# An antibody Fv against a Fusarium 3'-5' exonuclease domain-containing protein

The binder covers a patch of beta strands and neighbouring loops, where hydrophobic side chains lie among charged ones. The target is a 3'-5' exonuclease domain-containing protein from Fusarium, and the sequence may be just one domain of it. All structures and binding effects here are computed estimates, not measurements.

Target: MISSLTVLKDFIDSIPADATLYLDLEGKSLGRNGTLTIVTILVHPIKVTRLIDVQTLGSAAFTTPGTNGKTIKAILEDPQISKCL

Starting design: VH: QVQLQQSGAELVKPGASVKLSCKASGYRSTNYLFQWVKQRPGQGLEWIGEISRILDEINYNQKFKGKATLTVDTSSSTAYMQLSSLTSEDSAVYYCANWYDGRLYWGQGTTLTVSS VL: DVVMTQTPLSLPVSLGDQASISCRSSQSLLASDGHSFLHWYLQKPGQSPKLLIYKVKNRYSGVPDRFSGSGSGTDFTLKISRVEAEDLGVYFCSQAKQTTETFGGGTKLEIK

This is the structural model for those sequences.
């Protein structure tokens, strides 16, 4: 599980520019009052799956940029990325 | 403890079908990509295909289209591969595998013997 | 499909020797980010394959530093600086750039 910003940055940098990303969100009571605890990212076609520990990292999980300025927040806001519950 | 447990060895006749299973346990999420790999004695590894809840489709190696059918039962965390119209060329060890949280896990393999 | 060609098919060694295994791909494995999607596995008799090196040069968790990978594009090499008994078995390269993963034919590392 990715529980440090250094490991998160390395993961973001490892994503090929032509990869398709599939995201799954997990948390407690994911309604209006819920808390997000884990984001799972599948990187296709290379088939790598990583778990991001949002409970530990907090908002920095989404705002920390990789070397190229890409963030998890930008990935989540991309309408072309498939999201599965 | 993360684990993939495959079904036991199979001895089948040519022309039959068989369904192999791969049960995942110790995983925090069910959104993993299950892969299947064939290994004949003294030969290399062949990737058969992949299945996941989060993919829009099931991906097959072209060589195995019509031979292999992949399914998953998320309630039991079990992936299945059905092999149809069996011949002696289908005699092999079959592995399931997946990437989970930056690690690659393998099942123990299932030996299939197709014999007249 | 990308064809993966390994040489040699058999590599007899003495313990403590350096070993070198070659893998060539029929197409470039170079992705748009400059990385090549070439992996190395070790399989011991009766066991599942184990990942050793991913993306050419990155050692997988728990892999000793006597294992190293190099290469780019279509030509790749796995080196073992000092072979130990636990290193014996069959080595496979693979490409994971395409959806269909393809493997080399294997190289058996064995005692002379």
């Amino acid at each position: 599980m990715i529980s440090s910003l250094t490991v998160l940055k390395d993961f973001i940098d490892s994503i090929p520019a032509d990869a398709t990303l599939y995201l799954d969100l997990e948390g407690k009571s994911l309604g209006r009052n819920g808390t997000l605890t884990i984001v799972t990212i599948l990187v296709h076609p290379i088939k790598v799956t990583r778990l991001i520990d949002v409970q530990t990292l907090g908002s920095a999980a989404f705002t920390t940029p990789g070397t190229n300025g890409k963030t998890i927040k930008a990935i989540l806001e991309d309408p072309q990325i498939s999201k599965c519950l | 403890q993360v684990q993939l447990q495959q079904s036991g060895a199979e001895l089948v006749k040519p022309g039959a079908s068989v369904k192999l299973s791969c049960k995942a346990s110790g995983y925090r999420s069910t959104n993993y990509l299950f892969q299947w790999v064939k290994q004949r004695p003294g030969q290399g590894l062949e990737w058969i295909g992949e299945i996941s809840r989060i993919l829009d489709e099931i991906n097959y190696n072209q060589k195995f289209k019509g031979k292999a059918t992949l399914t998953v039962d998320t309630s039991s965390s079990t992936a299945y591969m059905q092999l149809s119209s069996l011949t002696s060329e289908d005699s092999a060890v079959y592995y399931c595998a997946n990437w989970y949280d930056g690690r690659l896990y393998w099942g123990q393999g299932t030996t299939l013997t197709v014999s007249s | 499909d990308v064809v993966m060609t390994q040489t040699p098919l058999s590599l007899p060694v003495s313990l403590g020797d350096q070993a070198s295994i070659s893998c060539r791909s029929s197409q470039s494995l170079l992705a748009s980010d400059g990385h090549s999607f070439l992996h190395w596995y070790l399989q011991k008799p009766g066991q599942s394959p184990k990942l050793l090196i991913y993306k050419v040069k990155n050692r997988y968790s728990g892999v000793p530093d006597r294992f190293s990978g190099s290469g780019s594009g279509t030509d790749f090499t796995l080196k073992i600086s000092r072979v130990e008994a636990e290193d014996l078995g069959v080595y496979f390269c693979s490409q994971a750039k395409q959806t269909t993963e393809t493997f080399g034919g294997g190289t058996k590392l064995e005692i002379k």

Numbering is sequential along each chain and follows no antibody scheme. Binder residues are marked VH or VL, and unmarked residues are the target's. Each step modifies the working design, meaning the best one so far.

## VH asparagine 31 to leucine, leucine 55 to tyrosine and glycine 102 to tyrosine

VH Asn31 hydrogen-bonds to Asp24, VH Leu55 rests on Tyr22, Leu42 and His44, and VH Gly102 pairs backbones with Thr49. Introducing these swaps lowers predicted affinity, and they are dropped. The variant has no reliable pose. Lost hydrogen bonding or added bulk could be responsible.

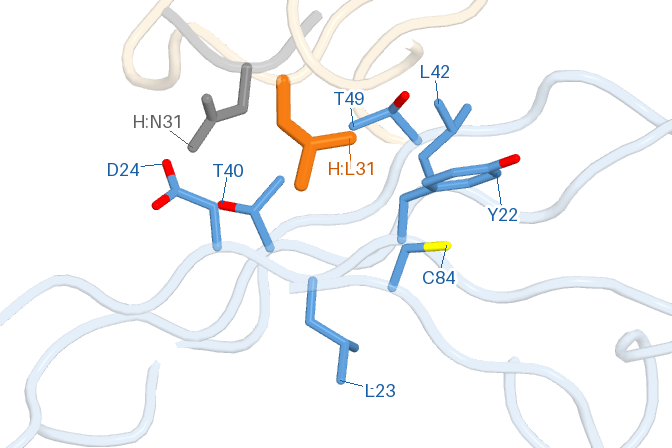
VH asparagine 31 to leucine near Tyr22, Asp24 and Thr40, with the old side chain gray, the new one orange and target residues blue. Throughout, dashed lines are the polar contacts of just the one model drawn; a bond that most other predictions lack is treated as absent in the text.

## VL phenylalanine 37 to tyrosine

VL Phe37, in CDR-L1, lies against Pro16 and Ile46. The swap makes the binder less sticky in the model and is not kept. Only a hydroxyl is added, yet the pose becomes uncertain, and the contacts do not explain why.

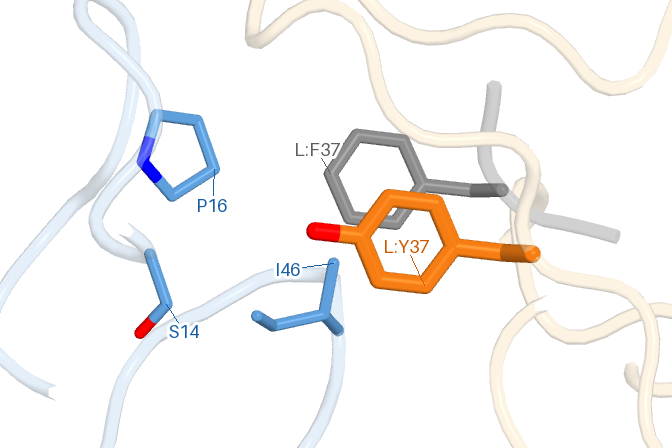
VL phenylalanine 37 to tyrosine beside Ser14, Pro16 and Ile46.

## VH tyrosine 32 to aspartate, VL aspartate 33 to tyrosine and VL phenylalanine 37 to leucine

VH Tyr32 has no steady contact, VL Asp33 touches Pro16, and VL Phe37 touches Pro16 and Ile46. Predicted binding is weakened, so the starting design stays. With no dependable pose, the blame cannot be assigned.

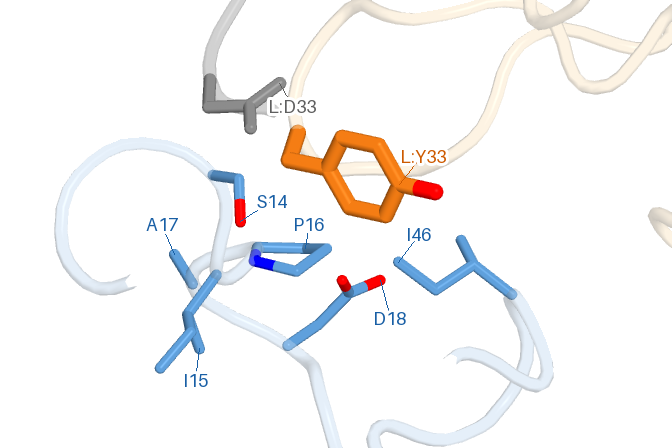
VL aspartate 33 to tyrosine near Ser14, Ile15, Pro16 and Ala17.

## VL aspartate 33 to asparagine

VL Asp33 touches only Pro16. The binder bearing asparagine is predicted to engage the target far more tightly and becomes the working design.

VL Asn33 hydrogen-bonds to the backbone of Asp13 and Ser14 and lies against Ile15 and Pro16. The likely reason is that an amide can donate hydrogen bonds to backbone carbonyls, which a carboxylate cannot, and brings no negative charge near Asp13. Contacts shift elsewhere too. VH Ser29 gains Thr40, VH Tyr100 gains Thr49, VH Asn31 trades its Asp24 bond for a backbone bond to Thr49, and VH Ile54 leaves Leu42 and Cys84.

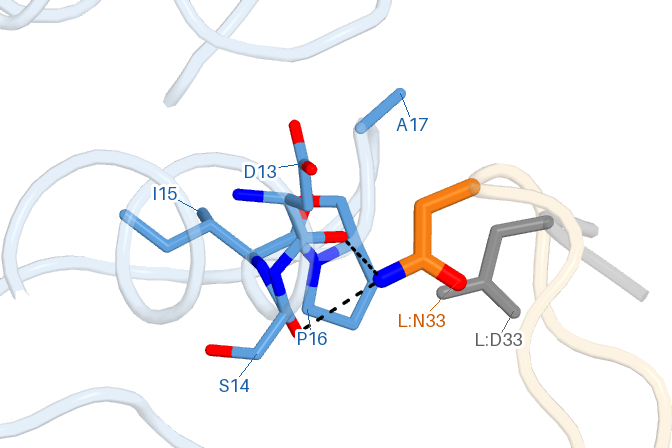
VL aspartate 33 to asparagine alongside Asp13, Ser14, Ile15 and Pro16.

## VH arginine 28 to lysine, VH leucine 33 to tyrosine and VL asparagine 33 to tyrosine

VH Arg28 forms a salt bridge with Glu26 and touches Ile38 and Leu51. VH Leu33 sits on Leu42 and Lys47, and VL Asn33 holds the backbone of Asp13 and Ser14. In this variant, predicted recognition is far poorer, and the swaps are discarded. No trustworthy pose emerges. Losing the VL amide plausibly contributes, though either VH swap may matter too.

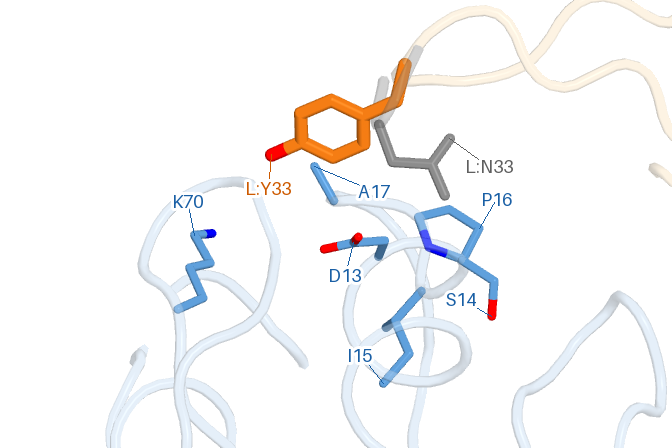
VL asparagine 33 to tyrosine near Asp13, Ser14, Ile15 and Pro16.

## VH isoleucine 54 to arginine, VL phenylalanine 37 to tyrosine and VL lysine 97 to leucine

VH Ile54, in CDR-H2, touches Tyr22, VL Phe37 lies on Pro16 and Ile46, and VL Lys97 grazes Pro45. Introducing these swaps raises predicted affinity, and all three are carried forward.

VH Arg54 keeps Tyr22, adds a salt bridge with Asp24 and hydrogen-bonds to the backbone of Leu23 and Cys84. VL Tyr37 keeps its packing and bonds to the Ser14 backbone, while VL Leu97 still only grazes Pro45. VH Trp99 gains backbone pairing with Thr49, and VH Asp101 loses its Arg50 salt bridge and its bond to the Leu51 backbone.

Arginine's reach and charge seem suited to this acidic spot, but no single swap can be credited. VL Tyr37 did worse alone in the starting design, so it either depends on its surroundings or is outweighed here.

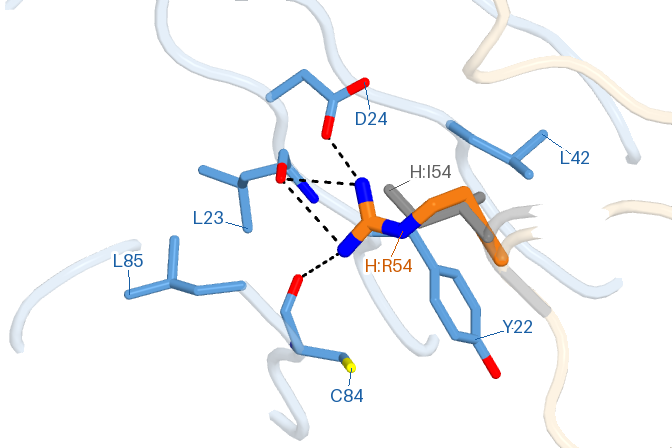
VH isoleucine 54 to arginine among Tyr22, Leu23, Asp24 and Cys84.

## VL threonine 99 to valine

VL Thr99, in CDR-L3, touches His44 and bonds to Lys47 through its own backbone. The swap leaves the modelled binder about as sticky as before, and threonine stays. Valine has a similar shape and keeps the same contacts, which suggests the hydroxyl matters little.

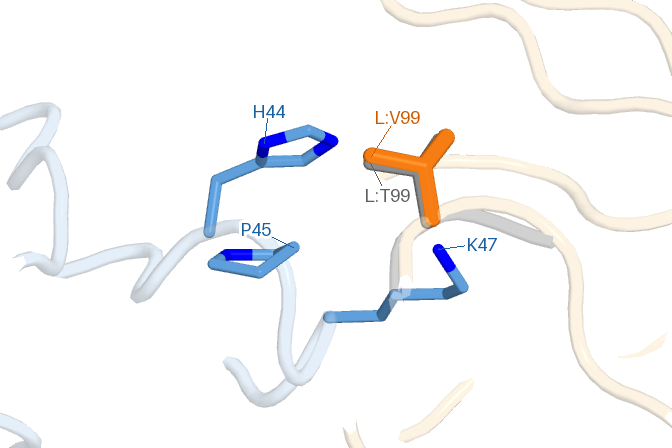
VL threonine 99 to valine beside His44, Pro45 and Lys47.

## VH tyrosine 32 to leucine, tyrosine 100 to phenylalanine and aspartate 101 to glutamine

VH Tyr32 now rests on Thr49, and VH Tyr100 on Thr49 and Leu51. VH Asp101 bonds to the Met1 backbone, pairs backbones with Thr49 and touches Leu51. Predicted binding is greatly weakened, and the swaps are dropped. The pose is unresolved. All three positions meet Thr49, so disturbing that strand's partners is a plausible cause.

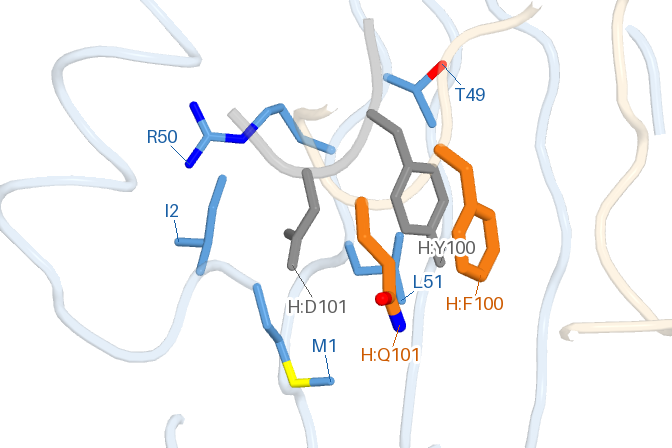
VH aspartate 101 to glutamine and tyrosine 100 to phenylalanine near Met1, Thr49, Arg50 and Leu51.

## VH arginine 28 to threonine, VH aspartate 101 to arginine and VL serine 32 to proline

VH Arg28 pairs with Glu26, VH Asp101 contacts Met1, Thr49 and Leu51, and VL Ser32 bonds to the Ala17 backbone. The binder bearing these swaps is expected to engage far less tightly and is set aside. It has no convincing pose. Removing the salt bridge, placing a positive charge near Arg50 and stiffening CDR-L1 could each hurt.

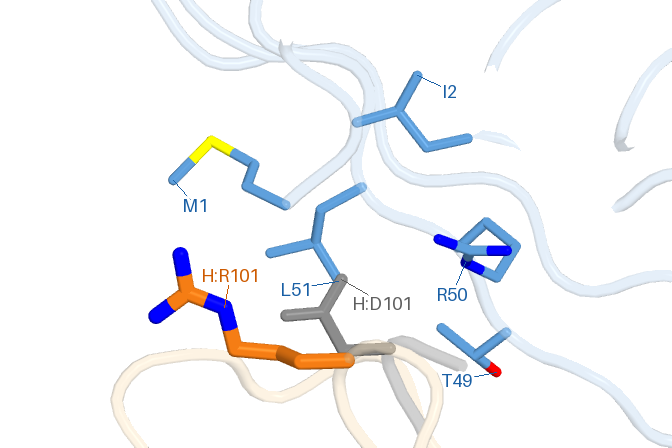
VH aspartate 101 to arginine, laid onto the earlier design's pose, near Met1, Thr49, Arg50 and Leu51.

## VH aspartate 101 to methionine

VH Asp101, in CDR-H3, links Met1 to the strand carrying Thr49 and Leu51. In the methionine variant, computed recognition is far poorer, so aspartate stays. Again the pose is uncertain, this time from one swap. The site probably favors a short, negative side chain near the target's amino end and Arg50, which also fits the variants containing glutamine or arginine.

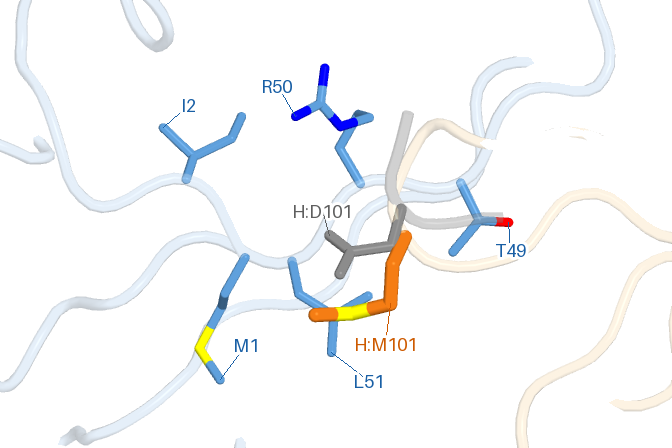
VH aspartate 101 to methionine, overlaid on the earlier design's pose, near Met1, Thr49, Arg50 and Leu51.

## VH tyrosine 32 to aspartate

VH Tyr32, in CDR-H1, leans on Thr49. Introducing aspartate sharply lowers predicted affinity, and it is not kept.

VH Asp32 makes no lasting contact. VH Ser29 and VH Arg54 gain contacts with Asp24, and VH Leu33 with Leu42, but VH Arg54 loses Tyr22 and Cys84 and VH Leu55 loses His44. The ring may help seat the neighbouring loops, consistent with the earlier variants that replace it.

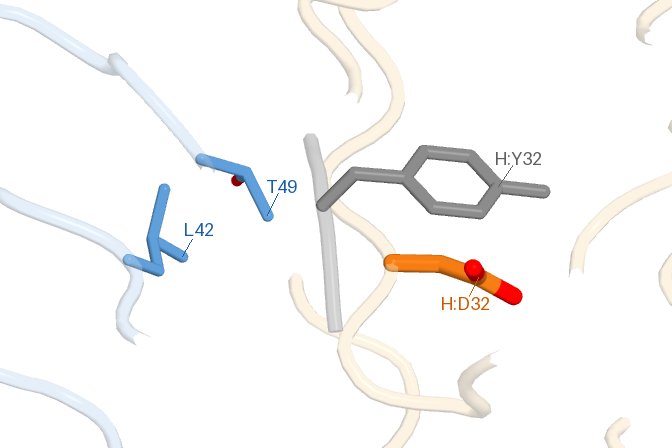
VH tyrosine 32 to aspartate near Leu42 and Thr49.

## VH leucine 55 to methionine

VH Leu55, in CDR-H2, touches Tyr22 and His44. The swap makes the binder stickier in the model and joins the working design. VH Met55 keeps those contacts and also reaches Leu42. A long, flexible side chain probably fits this hydrophobic patch better than branched leucine, and perhaps better than the bulky tyrosine tried in combination.

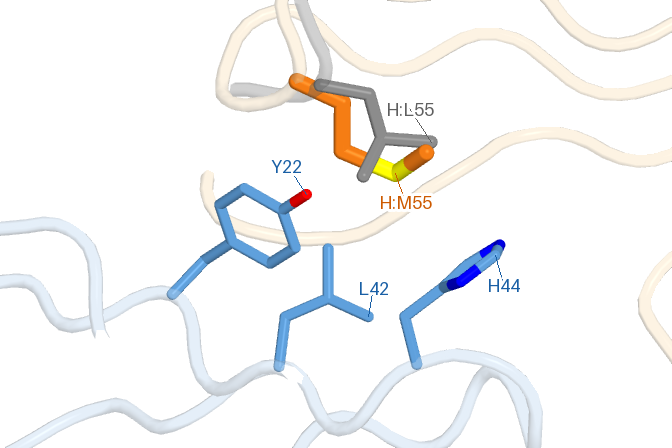
VH leucine 55 to methionine among Tyr22, Leu42 and His44.

## VH serine 29 to methionine

VH Ser29 sits against Thr40. Predicted binding is greatly weakened, and serine stays.

VH Met29 finds no stable contact. VH Thr30 picks up Glu26 and VH Arg54 packs against Asp24, but VH Asn31 and VH Tyr32 lose Thr49, and VH Arg54 loses Cys84. Methionine is probably too large here and displaces CDR-H1.

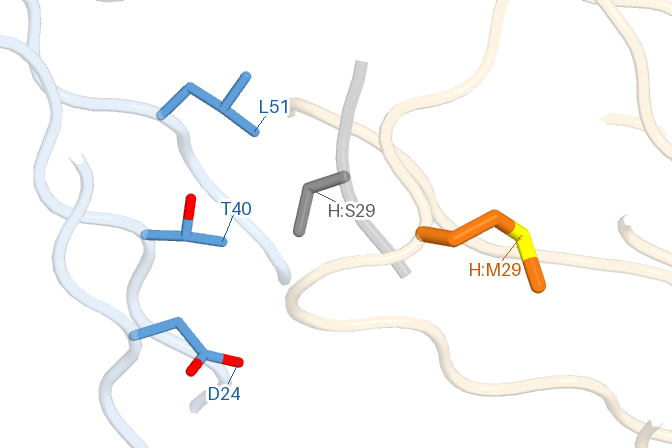
VH serine 29 to methionine near Asp24, Thr40 and Leu51.

## VH glutamine 35 to aspartate

VH Gln35 lies against Lys47. The binder bearing aspartate is predicted to engage far less tightly and is dropped.

VH Asp35 does form a salt bridge with Lys47, so the contacts do not explain the loss. VH Glu50 already pairs with that lysine, and burying another carboxylate nearby may cost more than it returns.

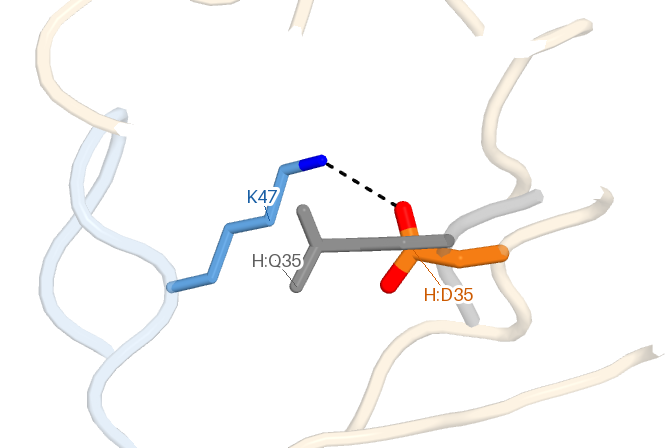
VH glutamine 35 to aspartate beside Lys47.

## VL histidine 35 to asparagine

VL His35 touches Asp13. In the asparagine variant, predicted recognition is essentially intact, and histidine stays. VL Asn35 bonds to the Asp13 backbone, while VL Asn33 exchanges packing on Ile15 for a bond to its backbone. These changes seem to balance.

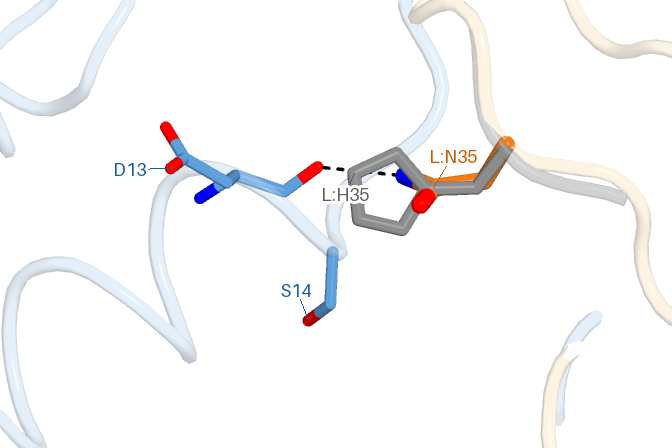
VL histidine 35 to asparagine near Asp13 and Ser14.

## VL serine 32 to tyrosine

VL Ser32 hydrogen-bonds to the Ala17 backbone. Introducing tyrosine lowers predicted affinity, and it is discarded.

VL Tyr32 rests on Ala17 without that bond. VL His35 gains a bond to the Asp13 backbone, but VL Asn33 loses its packing on Ile15 and Pro16, and VH Met55 loses Leu42. The large ring probably pushes CDR-L1 out of its close fit.

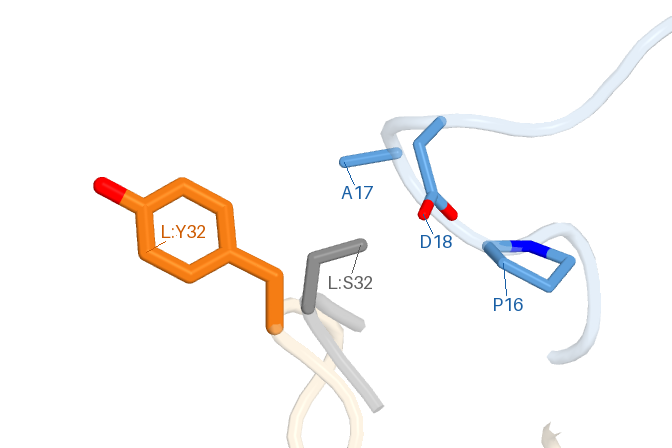
VL serine 32 to tyrosine beside Pro16, Ala17 and Asp18.

## The final design

The best design overall carries VH Arg54 and Met55 with VL Asn33, Tyr37 and Leu97. It is predicted to bind far better than the starting design, and its interface is modelled with confidence.

Final design: VH: QVQLQQSGAELVKPGASVKLSCKASGYRSTNYLFQWVKQRPGQGLEWIGEISRRMDEINYNQKFKGKATLTVDTSSSTAYMQLSSLTSEDSAVYYCANWYDGRLYWGQGTTLTVSS VL: DVVMTQTPLSLPVSLGDQASISCRSSQSLLASNGHSYLHWYLQKPGQSPKLLIYKVKNRYSGVPDRFSGSGSGTDFTLKISRVEAEDLGVYFCSQALQTTETFGGGTKLEIK

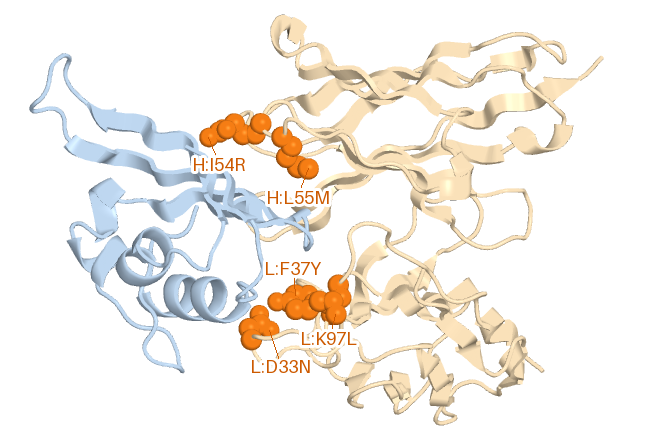
The whole final complex, with the target pale blue, the binder pale orange and side chains that differ from the start as orange spheres.

## What this target wants from a binder

Along the backbone from Asp13 to Ala17, the predictions favor compact hydrogen-bond donors: asparagine at VL 33, the clearest single gain, and serine at VL 32. On the strands they favor flexible, hydrophobic methionine at VH 55 against Tyr22, Leu42 and His44, small serine at VH 29 and tyrosine at VH 32. In CDR-H3, VH Trp99 and VH Asp101 pair backbones with Thr49, and no tested variant replacing the aspartate holds up.

The final model meets Glu26 with VH Arg28, Asp24 with VH Arg53 and VH Arg54, and Lys47 with VH Glu50, though none of these pairings is tested alone. VL 35 tolerates asparagine, and VL 99 tolerates valine.

The predictions disfavor bulk at VH 29 and VL 32, aspartate at VH 32, and an extra acid beside Lys47 at VH 35, even though it forms a salt bridge.